# Nanobody substitutions against a CNA-B domain-containing protein

The target was a CNA-B domain-containing protein from Bacilli.

Target sequence: MNIPENANIKAQSKNGYEQISYKWKENGETIEARWHTRTLGAPEGQGNTFVVEKTIPGTADGQRCSQQILVGEDKWVSKNDWQKAITDRKNGVSTPEQDKMLTDGHWKE

Starting nanobody, numbered sequentially: QVQLVESGGGLVQAGGSLRLSCAASGRTFSILFMGWFRQAPGKEREFVAAIRRSDGSTYYADSVKGRFTISRDNAKNTVYLQMNSLKPEDTAVYYCAALANPSGGSRRLPMYYWGQGTQVTVSS

All structures and effects reported here were computed, not measured.

## CDR3 and the ends of the target chain

The first mutant, R107S+M111R, changed two CDR3 positions. Binder R107 had no steady contact, and M111 grazed target E109. The mutant was predicted to hold the target better than the starting design and became the parent. S107 met target E73, while R111 lay against E109 and hydrogen-bonded to its backbone. Either substitution could have supplied the gain.

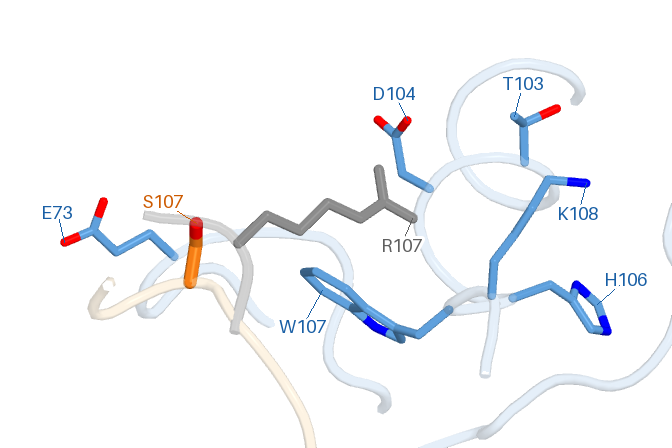
R107S near target E73, W107 and K108, with the old side chain gray, the new one orange and target residues blue. The close-ups each come from a single predicted structure, whose polar contacts are dashed; the text counts only contacts that most of the models share.

L32Y+R52H replaced a CDR1 leucine resting on target I3 and E5, and a CDR2 arginine hydrogen-bonded to the backbone of target E5 and A7. Predicted binding was far looser than the parent's, and no reliable complex emerged. Histidine may have been too short to reach that backbone, although the bulkier tyrosine could also have contributed.

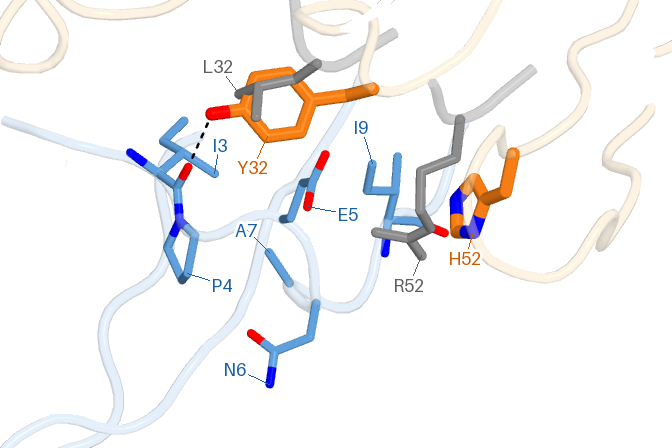
R52H and L32Y beside target I3, E5, N6 and A7.

Y112F removed the hydroxyl from a CDR3 tyrosine that hydrogen-bonded to target Y22 and lay against W35 and F50. Here modelled binding held steady, and the parent was retained. F112 kept the aromatic contacts and touched target E109, suggesting that the ring mattered more than the hydrogen bond.

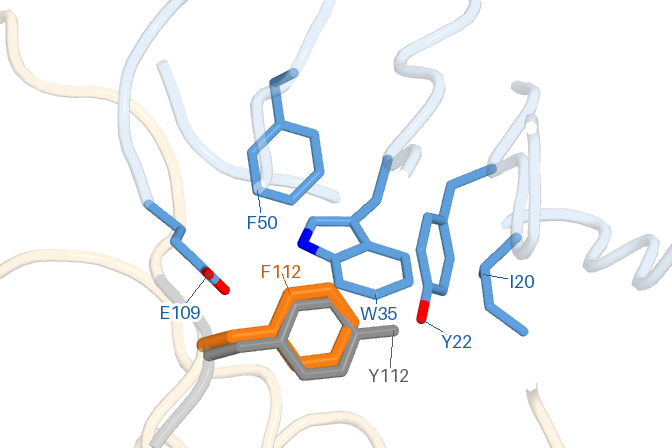
Y112F among target Y22, W35, F50 and E109.

In N101S+R111N, both CDR3 side chains were shortened. Binder N101 had touched target N2 and bonded to the I3 backbone, and R111 had bonded to the E109 backbone. The mutant looked like a large step backward in the predictions and had no dependable placement. Shorter side chains may have missed these backbone partners.

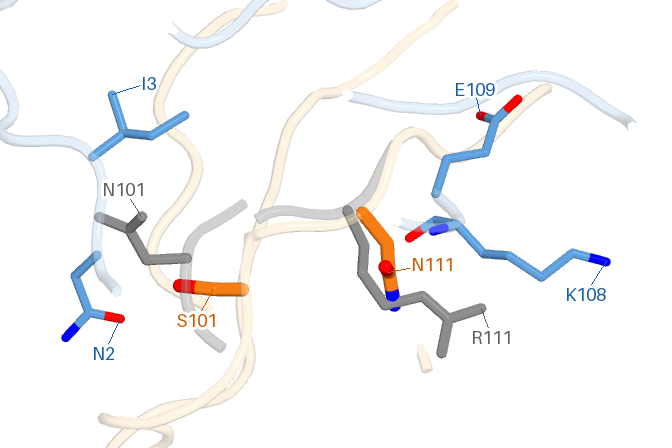
R111N and N101S with target N2, I3 and E109.

## CDR2, CDR3 and the target's N-terminal loop

S54Y+N101F+S106K+R108Y altered binder contacts along the start of the target: S54 with E5, N101 with N2 and I3, S106 faintly with M1, and R108 with M1 through a backbone-to-backbone hydrogen bond. Predicted affinity was severely compromised, and the binding mode was unresolved. Phenylalanine could not reproduce the asparagine's side-chain hydrogen bonding, but no single substitution could be blamed.

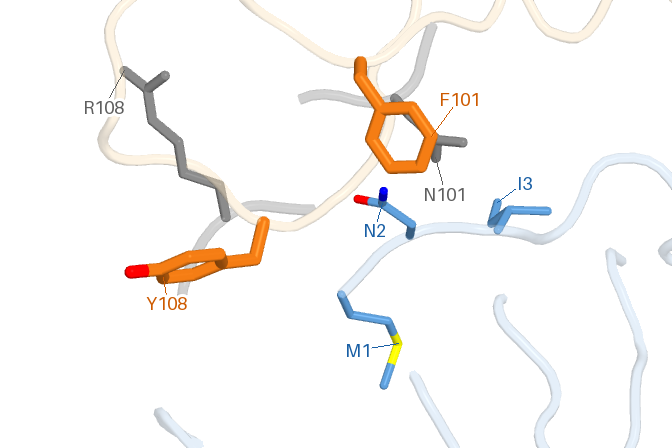
N101F and R108Y, laid onto the parent's pose, near target M1, N2 and I3.

R52L+R111Y replaced the binder arginines bonded to the target backbone at E5 and A7, and at E109, respectively. This mutant was expected to bind far more weakly than the parent and could not be placed with confidence. Leucine lacks side-chain hydrogen-bond donors, a plausible cause, though R111Y was not tested separately.

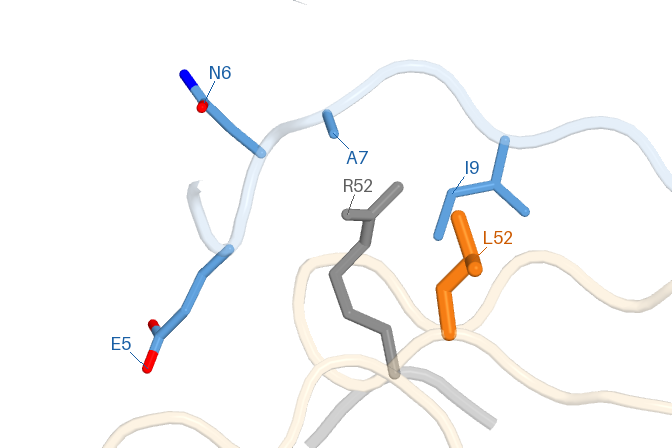
R52L facing target E5, N6, A7 and I9.

R52I+S54R+P110I+Y112F combined substitutions at the two CDR2 residues contacting target E5, the CDR3 proline against target I3, and the tyrosine against target W35 and F50. The computed association was much looser, with no trustworthy pose. Y112F had been tolerated alone, so the other substitutions were likelier causes.

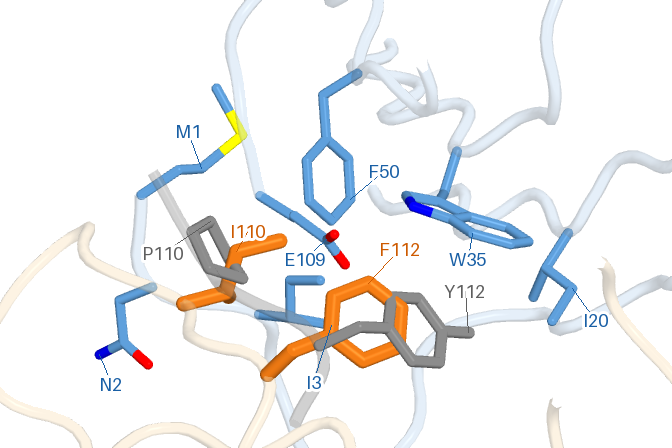
Y112F and P110I with target I3, W35 and F50.

N101T+P102Y changed the asparagine bonded to the target I3 backbone and the adjacent proline, which brushed target M1 and N2. Here predicted binding dropped sharply, leaving the pose uncertain. Threonine may have lacked the reach of the amide, or losing proline may have reshaped CDR3.

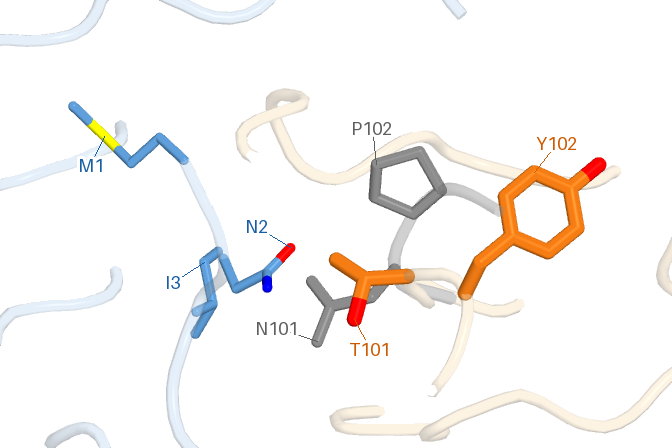
N101T and P102Y beside target M1, N2 and I3.

R52I alone exchanged the arginine bonded to the target E5 and A7 backbone for a branched hydrocarbon. It appeared to be a major setback in the modelling, and no convincing complex formed. This substitution isolated position 52: a long hydrogen-bond donor was probably needed at this loop, consistent with the histidine and leucine mutants.

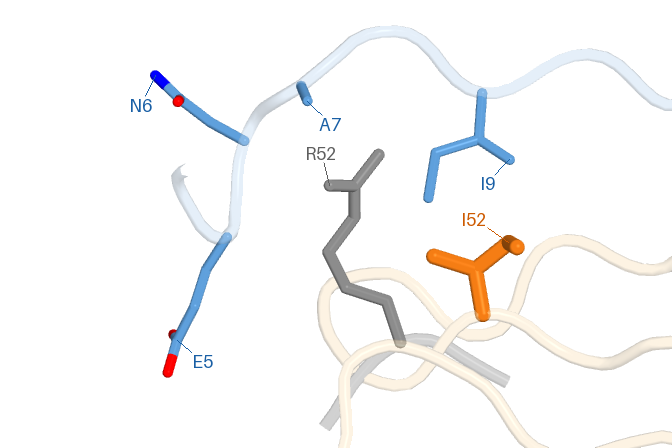
R52I next to target E5, N6 and A7.

## CDR3 and the surface around target F50 and W107

N101R+P102G+L109I+Y112F changed the binder pair next to target N2, the leucine against target M1, V52 and W107, and the tyrosine against target W35 and F50. Expected affinity was greatly reduced, and the interface could not be defined. Loss of the N101 amide, or added flexibility from glycine, offered possible explanations.

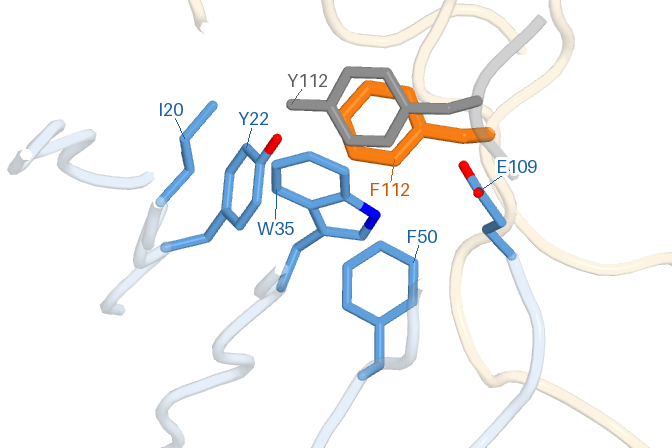
Y112F with target I20, Y22, W35 and F50.

R108Y, previously seen only in combination, replaced a residue whose sole contact was the backbone hydrogen bond to target M1. The mutant was predicted to grip the target far better and became the parent. Y108 kept that bond, lay against target E73 and W107, and hydrogen-bonded to the D74 backbone. Binder L109 also reached target L70, while S107 lost E73. The tyrosine apparently covered surface that arginine had left unused, a benefit hidden in the earlier combination.

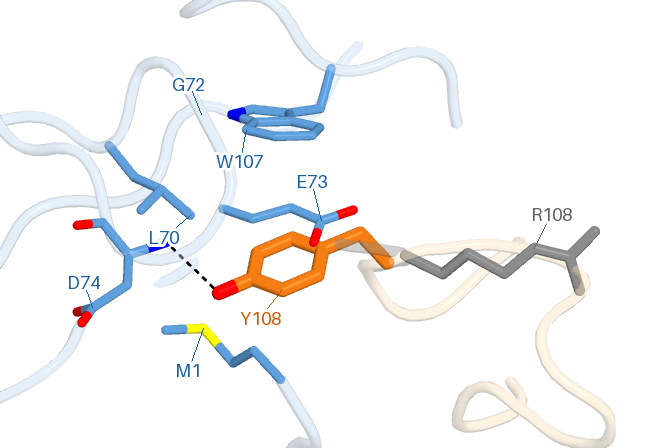
R108Y among target M1, E73, D74 and W107.

R52I+N101R+L109S+R111H replaced three binder residues bonded to the target backbone, along with the leucine against target M1, L70 and W107. Modelled binding was far looser than the parent's, without a credible arrangement of the chains. R52I could have accounted for this by itself, so little was learned about the others.

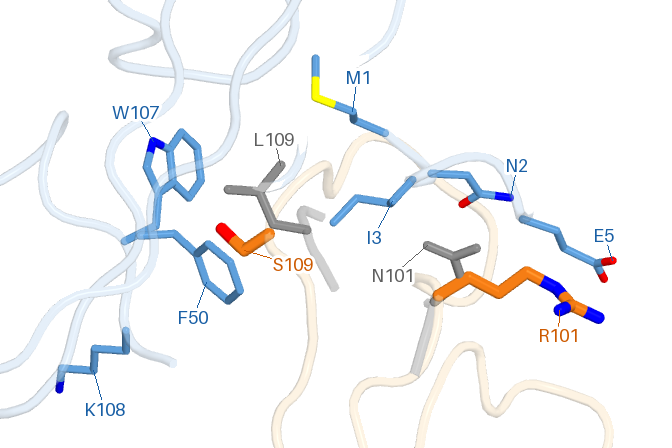
N101R and L109S, laid onto the parent's pose, near target M1, N2, F50 and W107.

L32I+G105E+S107R+L109I swapped leucine for isoleucine at two sites, one against target I3 and E5 and the other against target M1, L70 and W107. Binder G105 and S107 had no steady contacts. Here predicted binding rose, and the mutant became the parent. I32 kept the same partners, E105 made no stable contact, and the restored R107 bonded to the target K108 backbone. I109 traded target L70 for F50, while binder Y108 reached L70 and P110 reached M1. Binder R111 and Y112 lost contact with target E109, suggesting that it was a dispensable partner. Repacking or the new hydrogen bond may have helped, but neither was isolated.

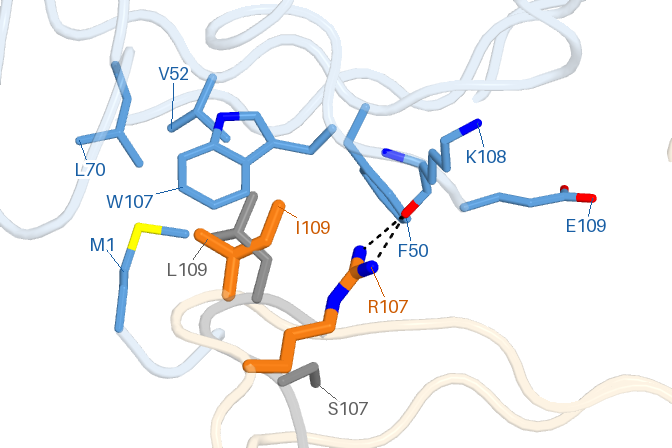
L109I and S107R with target M1, F50, L70, W107 and K108.

## The CDRs along target M1 to I9

I32P+S54R+N101R+Y108Q changed three binder residues along target N2 to E5, plus the tyrosine against target L70, E73 and W107. It looked like a large step backward in the predictions, although a pose was obtained. P32 lost target I3, and R54 added a backbone hydrogen bond with E5. R101 bonded to target N2 instead of the I3 backbone. Q108 kept the bonds to target M1 and D74 but lost L70 and W107. Hydrogen bonds apparently did not compensate for the lost nonpolar contact, though the substitutions could not be separated.

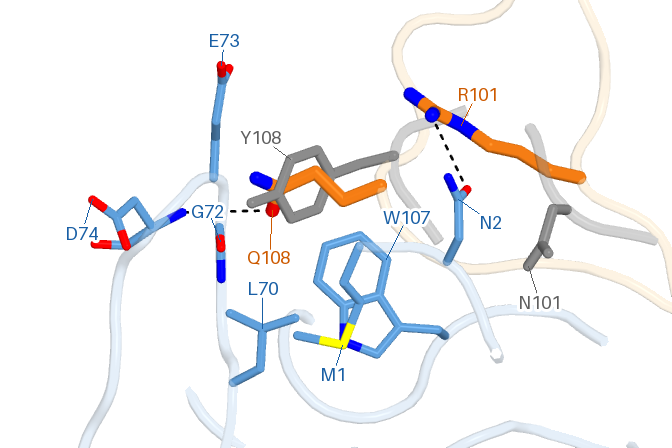
Y108Q and N101R near target M1, N2, L70, D74 and W107.

Y59K+P102T replaced a CDR2 tyrosine resting on target I9 and the proline skimming target M1 and N2. Predicted affinity was reduced, and the parent was kept. K59 still touched I9, and T102 still grazed N2, so the contacts did not clearly explain the decline.

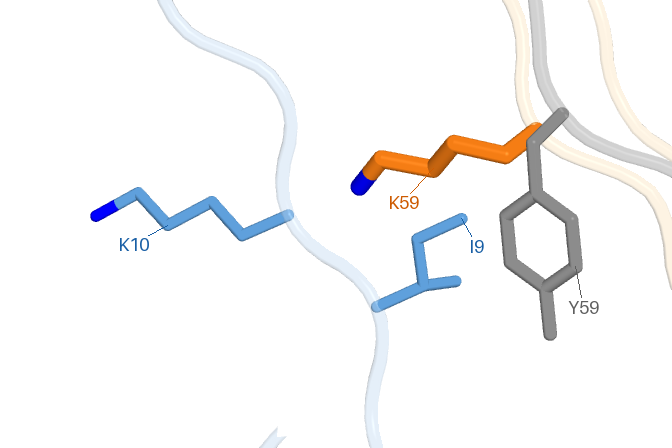
Y59K beside target I9 and K10.

Y59T+L99I+S106G+I109R altered binder Y59 on target I9, L99 on Y22 and F50, S106 at the edge of E73, and I109 on M1, F50 and W107. The mutant was expected to bind far less well than the parent and found no reliable position. Placing a charged arginine against nonpolar residues was one plausible cause.

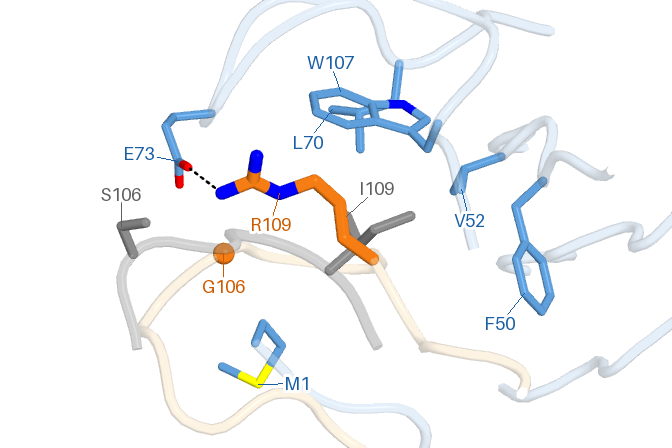
I109R and S106G with target M1, F50, E73 and W107.

## The final interface

The best design carried L32I+G105E+R108Y+L109I+M111R relative to the start. It was predicted to bind far better than the starting nanobody, with a confidently modelled interface.

Final sequence: QVQLVESGGGLVQAGGSLRLSCAASGRTFSIIFMGWFRQAPGKEREFVAAIRRSDGSTYYADSVKGRFTISRDNAKNTVYLQMNSLKPEDTAVYYCAALANPSGESRYIPRYYWGQGTQVTVSS

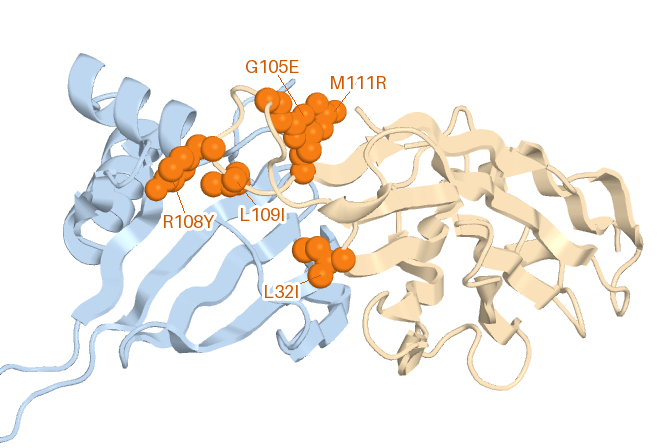
The whole final complex, with the target pale blue, the binder pale orange and side chains differing from the start as orange spheres.

The predictions favored hydrogen bonding to the backbone of the target's N-terminal loop, chiefly through binder R52 at E5 and A7. Asparagine was also favored at binder 101, facing target I3, although it was never replaced alone. The clearest gain came from tyrosine at binder 108, whose ring covered target E73 and W107 while the residue bonded to the M1 and D74 backbones.

On the target's nonpolar face, the predictions favored leucine or isoleucine at binder 109 and an aromatic ring at 112, with the hydroxyl optional. Binder F33, F37 and F47 covered target I9, Y22, I20, W35 and A11 but were never varied, and contact between binder 111 and target E109 appeared unnecessary. Shorter or nonpolar residues at binder 52 were the clearest thing to avoid. Evidence from combined substitutions also argued against replacing N101 or Y59, removing the ring at 108, or putting polar or charged side chains at 109.